# Mutating a nanobody against a TusA family sulfurtransferase

The target is a sulfurtransferase of the TusA family from a Nitrospirota bacterium.

Target sequence: MDDPNAHPPAATLDVLGRPCPYPIVLIKKEMEKLPAGATLKILCDSEITVEEVIPHYCEKKGYPFKAFRPKEEGQWEVYIEKK

Starting nanobody: QVQLVETGGGLVQPGGSLRLSCAASGFDLEFIGIGWARQVPGKGLEWVSYISSRGRTRYQDSVKGRFTISRDNAKSTVYLQMNSLKPEDTAVYYCATVFSAFGEDLEAGSWGQGTQVTVSS

Modelled complex:
Amino acid sequence: MDDPNAHPPAATLDVLGRPCPYPIVLIKKEMEKLPAGATLKILCDSEITVEEVIPHYCEKKGYPFKAFRPKEEGQWEVYIEKK
Amino acid sequence: QVQLVETGGGLVQPGGSLRLSCAASGFDLEFIGIGWARQVPGKGLEWVSYISSRGRTRYQDSVKGRFTISRDNAKSTVYLQMNSLKPEDTAVYYCATVFSAFGEDLEAGSWGQGTQVTVSS
């Protein structure tokens, strides 16, 4: 995924404030609902979720992903494309 | 429902061995790091061991060479093999999902209810 803003996301999932392992539980549930080619946007404040959990899950599934850190510290926007 | 359940505790003589199990349900263990912490009588809670989602391990210095953490993702279980047990290992042992990959910096997300290990002659 070279440009996550090239397509609007099909869904946005807010997992801010959710402790491990709940973000990945919710991400998996949301991804299961999406058709191939759709992108999920995730709002997350867990460094380990963004830097270890999501990459591991996406590697296993073959899903491209990209994480951005907006202006506010401690929050990420993550985009996962379902293949 | 996210749940962690510890088993395998008990009474053992010094020099003995126990294997603790941490059974996970409600989430996919494959993507999650797991730590073991213990509550030693008269002291606070301390981290003992950690295994990352990718299998990297860390140990408190006092247990290195005696304890081994491992994971079996197909069974949704993390193990702590405890050999050459000493009276100072007596504690309630808890497993937890963890945010950080390192000992002093580990932060728990979800905790189990604990299993008692008692090392006494």

The site on the target combines loop residues Pro19, Cys20, Pro21 and Ser46 with helical surfaces spanning Tyr22 to Lys28 and Glu47 to Lys60. Numbering runs sequentially along each chain, without an antibody scheme.

Every structure and binding effect here is computed by a predictive model, not measured. Each design mutates the baseline, meaning the best nanobody so far, and is compared with it.

## Ser53Asn + Phe99Glu

Q: Binder Ser53 in CDR2 grazes target Glu52 and His56, while Phe99 in CDR3 rests against target Cys20. What happens with asparagine and glutamate in their places?

A: Computed binding goes up sharply, and this becomes the baseline. Asn53 packs against target His56 and hydrogen bonds to it and to the Glu52 backbone. Glu99 hydrogen bonds to target Ser46 and the Cys20 backbone, and its main chain bonds to that of Ile48. These polar contacts probably explain the gain, though neither mutation is tested alone.

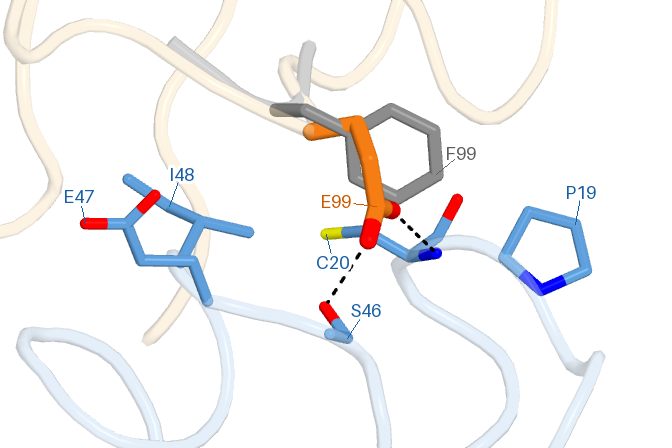
Phe99Glu near target Cys20, Ser46 and Ile48, with the old side chain gray, the new one orange and target residues blue. These views use one predicted model apiece and draw its polar contacts as dashes; the description keeps to bonds found in a majority of the models.

## Phe27Leu + Thr97Gln

Q: Binder Phe27 in CDR1 lies against target Pro21. Thr97 in CDR3 touches target Cys20 and Pro21 and hydrogen bonds to the Cys20 backbone. How do leucine and glutamine fare?

A: The design ranks far lower, with no reliable binding pose. Losing the ring, crowding the target loop with glutamine, or both could be responsible.

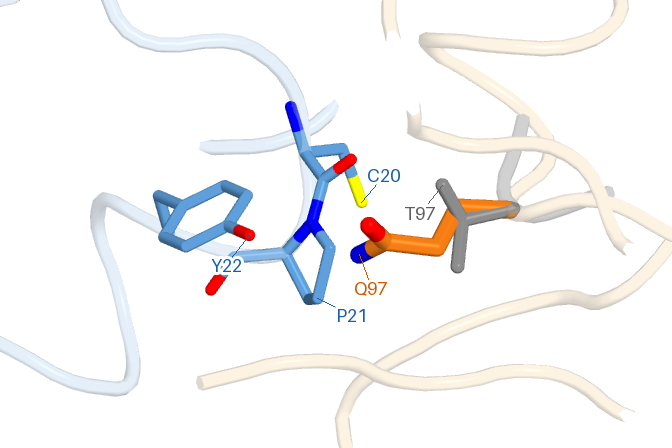
Thr97Gln overlaid on the earlier pose, beside target Cys20, Pro21 and Tyr22.

## Ala101Ile

Q: Binder Ala101 in CDR3 only just reaches target Ile48. What does isoleucine do here?

A: It is expected to help, and it joins the baseline. Ile101 packs against target Ile48, suggesting that the larger side chain closes a gap between nonpolar surfaces.

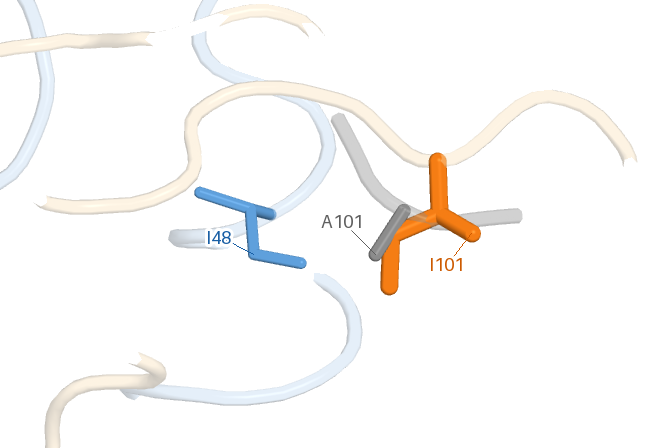
Ala101Ile beside target Ile48.

## Ile32Trp + Gly109Trp

Q: Binder Ile32 in CDR1 sits against target Cys20, Pro21 and Val53, and Gly109 in CDR3 skims target Pro19 and Cys20. What if both become tryptophan?

A: Computed binding drops steeply, and the nanobody's placement becomes uncertain. One or both positions may lack room for so large a ring.

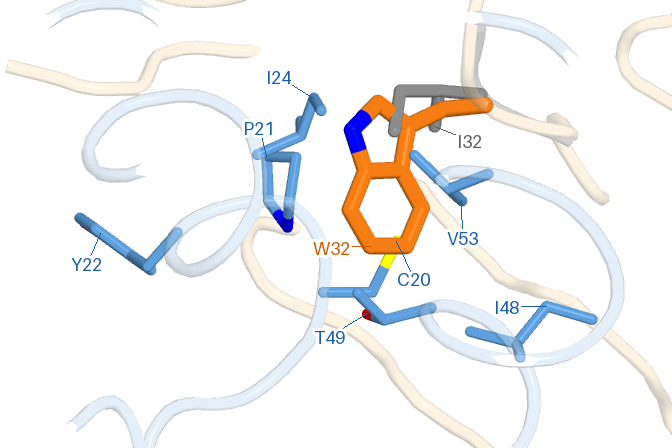
Ile32Trp overlaid on the earlier pose, near target Cys20, Pro21 and Val53.

## Phe27Val

Q: Binder Phe27 contacts target Pro21. How does valine compare?

A: It is expected to hurt badly, and no convincing complex emerges. Aromatic rings often stack well on proline, and a short, branched side chain probably cannot reproduce that fit.

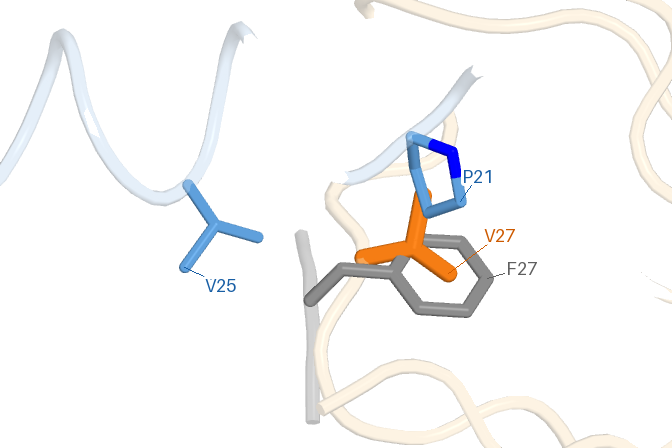
Phe27Val overlaid on the earlier pose, near target Pro21 and Val25.

## Asn53Ile

Q: Binder Asn53 hydrogen bonds to target His56 and the Glu52 backbone. What follows from placing isoleucine there?

A: The design ranks much lower. Ile53 touches both residues but cannot hydrogen bond through its side chain, the likely cause. Binder Glu30 also loses a backbone hydrogen bond with target His56, Phe31 leaves target Lys60, and Ile32 leaves target Val53.

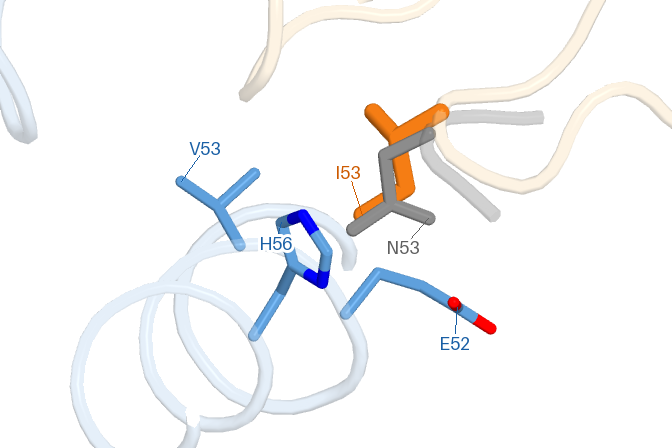
Asn53Ile beside target Glu52 and His56.

## Glu99Gln

Q: Binder Glu99 hydrogen bonds to target Ser46 and the Cys20 backbone. What does its neutral counterpart, glutamine, do?

A: Computed binding is about level, and the baseline keeps Glu99. Gln99 retains the bond to target Cys20 and trades Ser46 for packing on Pro19, while binder Ser110 gains a main-chain bond with target Cys20. The negative charge therefore seems dispensable.

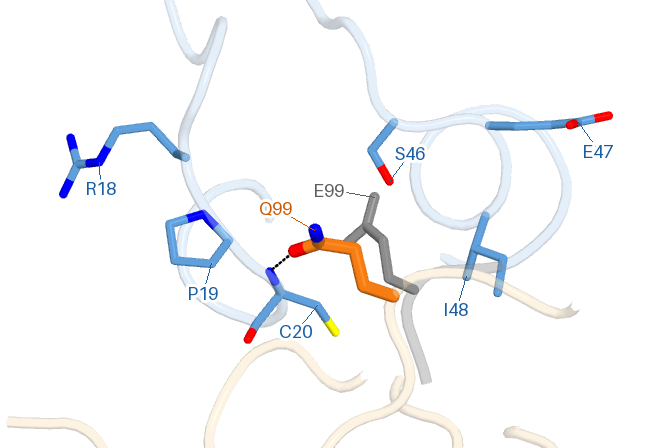
Glu99Gln near target Pro19, Cys20 and Ser46.

## Ile101Leu

Q: Binder Ile101 leans on target Ile48. How does its isomer leucine perform?

A: Computed binding falls a long way, leaving no dependable pose. Branching near the backbone may matter, but the contacts do not explain so large an effect.

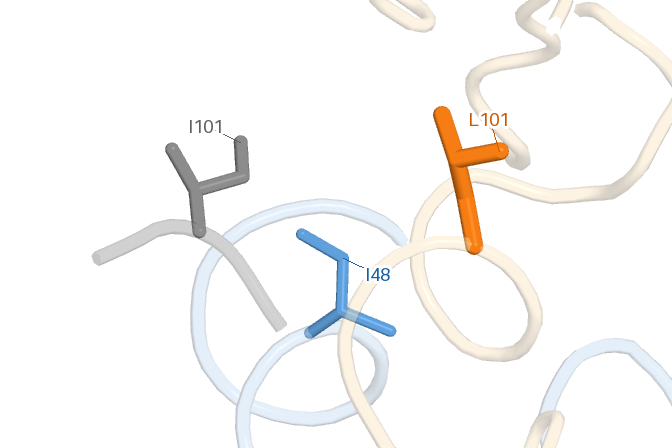
Ile101Leu overlaid on the earlier pose, beside target Ile48.

## Asn53His

Q: Binder Asn53 links target Glu52 and His56 through hydrogen bonds. What about histidine, which is also polar?

A: This is expected to hurt greatly. His53 packs against both residues without those bonds, perhaps because its ring positions the polar atoms differently. Binder Phe31 gains contact with target Lys28, while Ile32 loses target Val53.

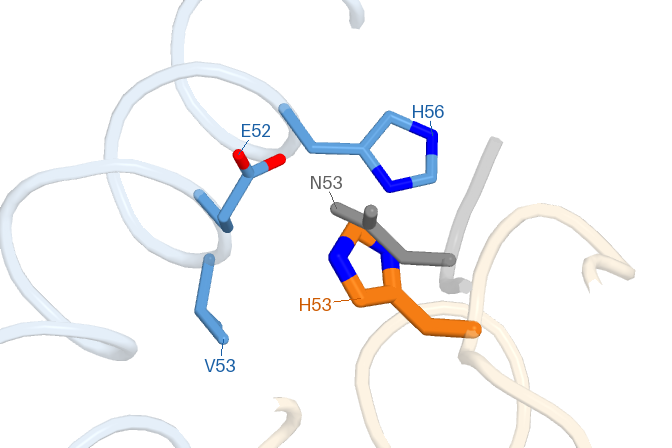
Asn53His beside target Glu52 and His56.

## Phe27Leu + Phe31Leu

Q: In the binder's CDR1, Phe27 meets target Pro21, and Phe31 lies against target His56, Tyr57 and Lys60. What if both become leucine?

A: The pair ranks far lower and cannot be placed with confidence. Lost aromatic packing is plausible, although the change at position 27 might suffice by itself.

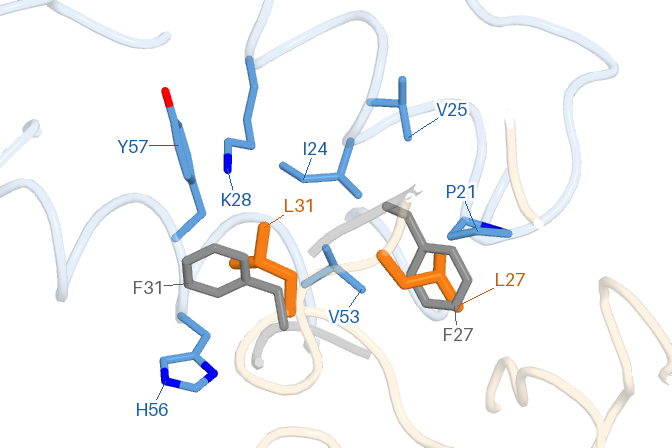
Phe27Leu + Phe31Leu overlaid on the earlier pose, near target Pro21, His56 and Tyr57.

## Ile32Trp + Thr97Arg

Q: Binder Ile32 and Thr97 both touch target Cys20 and Pro21, with Thr97 bonding to the Cys20 backbone. What do tryptophan and arginine bring?

A: Computed binding goes down heavily, with no trustworthy pose. Enlarging side chains that face the same loop probably overcrowds it.

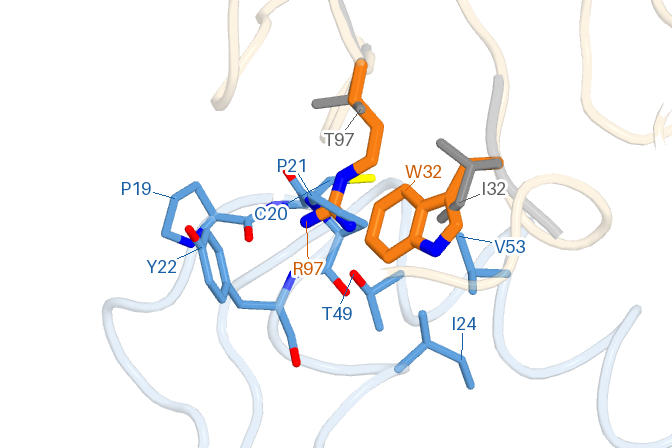
Ile32Trp + Thr97Arg overlaid on the earlier pose, near target Cys20, Pro21 and Val53.

## Phe27Leu + Asp28Tyr

Q: Binder Phe27 rests on target Pro21, and binder Asp28 forms a salt bridge with target Lys28. How do leucine and tyrosine compare?

A: They rank much lower, and the complex is uncertain. Tyrosine cannot form the salt bridge, but that cost cannot be separated from losing Phe27.

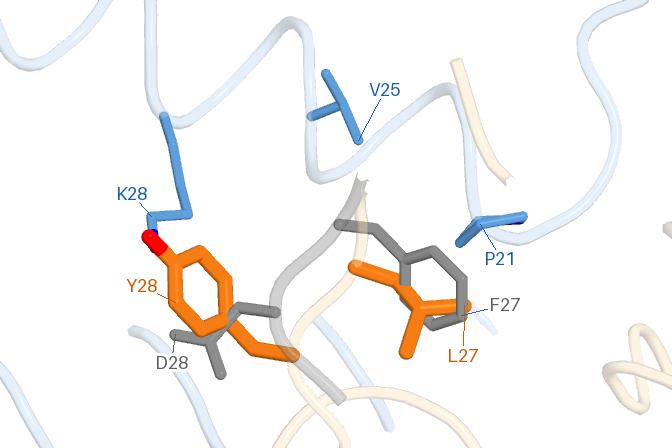
Phe27Leu + Asp28Tyr overlaid on the earlier pose, near target Pro21 and Lys28.

## Gly109Asp + Ser110Arg

Q: In CDR3, binder Gly109 brushes target Pro19 and Cys20, and Ser110 hydrogen bonds to the target Cys20 backbone. What happens when both become charged?

A: The mutations are expected to hurt severely, and no clear binding mode results. Bulk or charge may be hard to accommodate so close to the target loop.

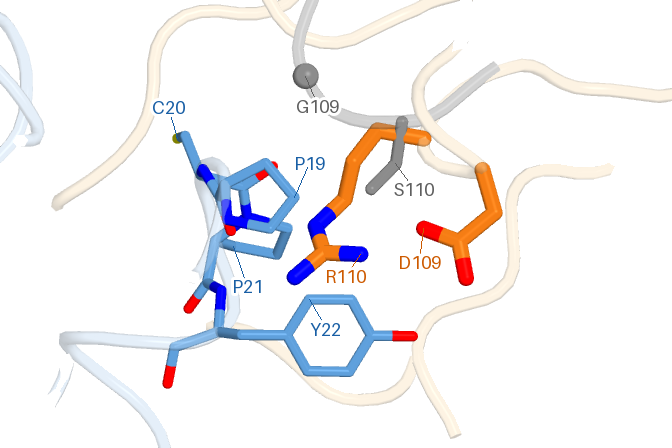
Gly109Asp + Ser110Arg overlaid on the earlier pose, near target Pro19 and Cys20.

## Glu30Tyr + Glu99Gly

Q: Binder Glu30 in CDR1 has a salt bridge with target Lys60 and a backbone hydrogen bond with His56. Binder Glu99 bonds to target Cys20 and Ser46. How do tyrosine and glycine fare?

A: Computed binding plunges, without a credible pose. Lost charge pairing, lost hydrogen bonds or a more flexible CDR3 could each contribute.

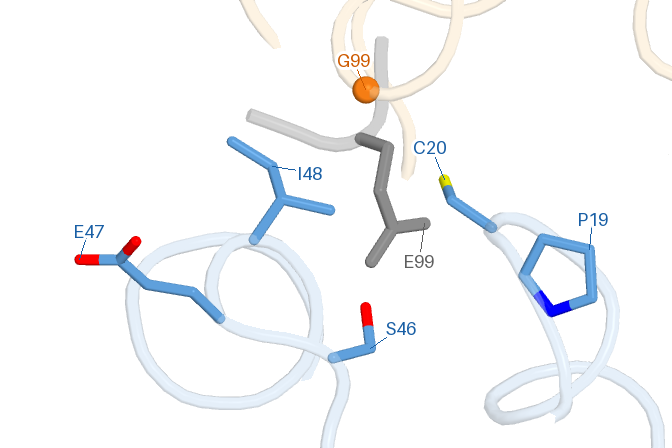
Glu99Gly overlaid on the earlier pose, near target Cys20 and Ser46.

## Asn53Gln + Ile101Tyr

Q: Binder Asn53 bonds to target Glu52 and His56, while Ile101 contacts target Ile48. What do a longer amide and an aromatic ring do?

A: The design ranks far below the baseline. Gln53 hydrogen bonds to the backbone and side chain of target Glu52 but misses His56, and Tyr101 makes no consistent contact. Binder Glu30 also loses its bond with target His56. Both replacements may be too long for the original fit.

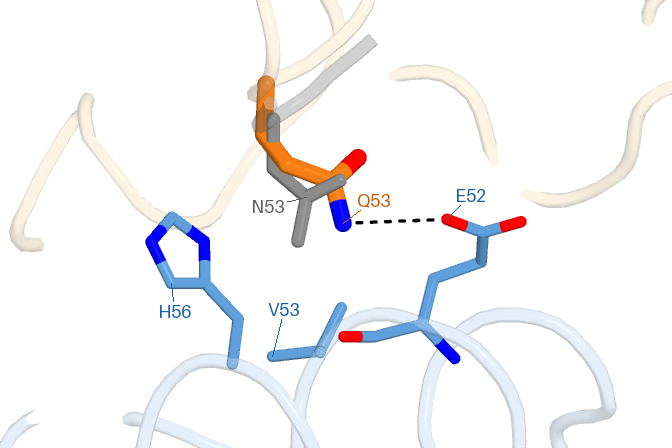
Asn53Gln beside target Glu52 and His56.

## Phe27Ile + Arg56Ser

Q: Binder Phe27 touches target Pro21, and binder Arg56 in CDR2 forms a salt bridge with target Glu52. What follows with isoleucine and serine?

A: A large fall in computed binding follows, and the pose is unresolved. Removing either the ring or the charge could account for it.

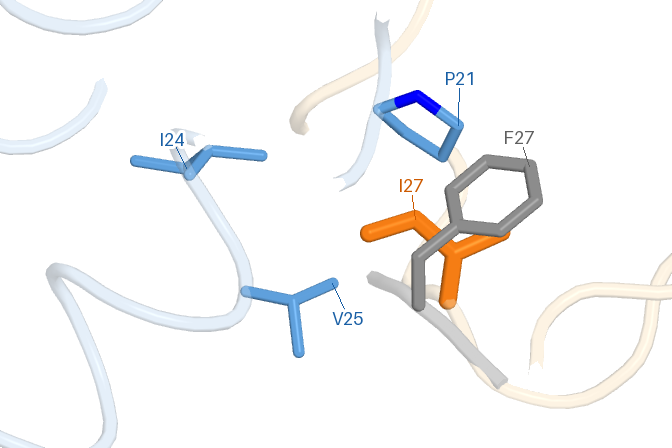
Phe27Ile near target Pro21, Ile24 and Val25.

## Thr97Val + Val98Ile

Q: Binder Thr97 touches target Cys20 and Pro21 and bonds to the Cys20 backbone. Its neighbor Val98 lightly contacts target Cys20 and Ile48. How do valine and isoleucine compare?

A: The design ranks lower. Val97 preserves the packing without the hydrogen bond, Ile98 remains marginal, and binder Ser110 loses its bond to target Cys20. The missing hydroxyl is a plausible cause, though it is not tested alone.

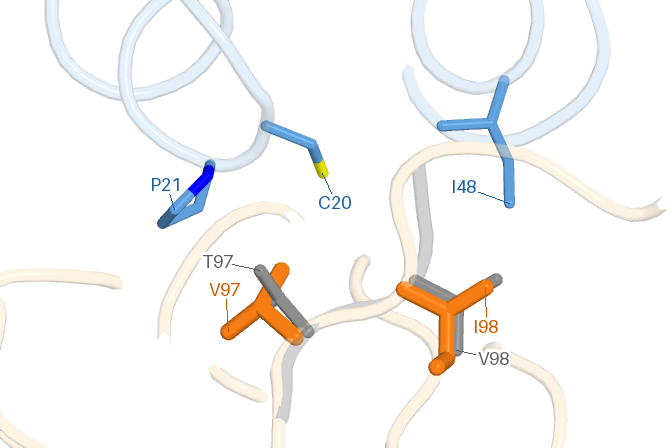
Thr97Val + Val98Ile near target Cys20, Pro21 and Ile48.

## Phe27Tyr + Ser110Thr

Q: Binder Phe27 sits on target Pro21, and Ser110 bonds to the target Cys20 backbone. What does adding a hydroxyl and a methyl, respectively, do?

A: Computed binding goes down sharply. Tyr27 touches target Pro21, Ile24 and Val25, Thr110 keeps the bond, and binder Val2 gains a backbone hydrogen bond with target Tyr22. However, binder Asp28 and Glu30 lose their respective links to target Lys28 and His56, suggesting that CDR1 shifts unfavorably.

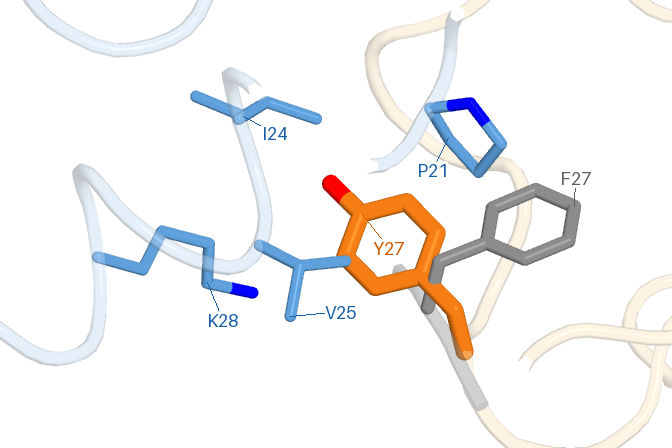
Phe27Tyr near target Pro21, Ile24, Val25 and Lys28.

## Ile32Phe

Q: Binder Ile32 contacts target Cys20, Pro21 and Val53. How does phenylalanine fare?

A: It is expected to hurt greatly, and the model finds no reliable placement. The space probably cannot hold an aromatic ring, consistent with the tryptophan designs.

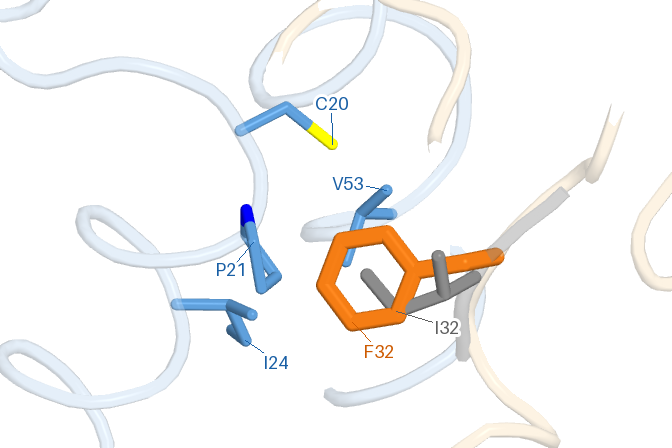
Ile32Phe overlaid on the earlier pose, near target Cys20, Pro21 and Val53.

## What the predictions favor

The best design carries Ser53Asn + Phe99Glu + Ala101Ile. It ranks far higher than the start and has a confidently predicted interface.

Final sequence: QVQLVETGGGLVQPGGSLRLSCAASGFDLEFIGIGWARQVPGKGLEWVSYISNRGRTRYQDSVKGRFTISRDNAKSTVYLQMNSLKPEDTAVYYCATVESIFGEDLEAGSWGQGTQVTVSS

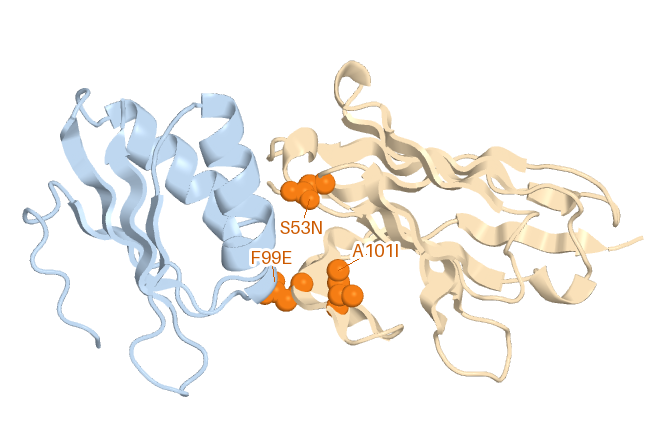
The final complex, with the target pale blue, the binder pale orange and the mutated side chains as orange spheres.

Around target Cys20 and Pro21, the predictions favor close packing and hydrogen bonds to the backbone. The binder supplies these with phenylalanine at 27, isoleucine at 32, the small hydroxyl-bearing Thr97 and Ser110, and glutamate or glutamine at 99.

Along the helices, they favor binder Asn53 bridging target Glu52 and His56, and binder Ile101 against target Ile48. Binder Phe31 adds aromatic packing, while Asp28, Glu30, Arg54 and Arg56 pair with target Lys28, Lys60, Glu59 and Glu52, respectively, although their individual contributions are untested.

The predictions argue against aliphatic replacements at binder position 27, aromatic rings at 32, added bulk beside the target's Cys20 loop, and giving up the hydrogen bonds of Asn53. Even similar side chains call for caution, since leucine at 101 ranks far below isoleucine.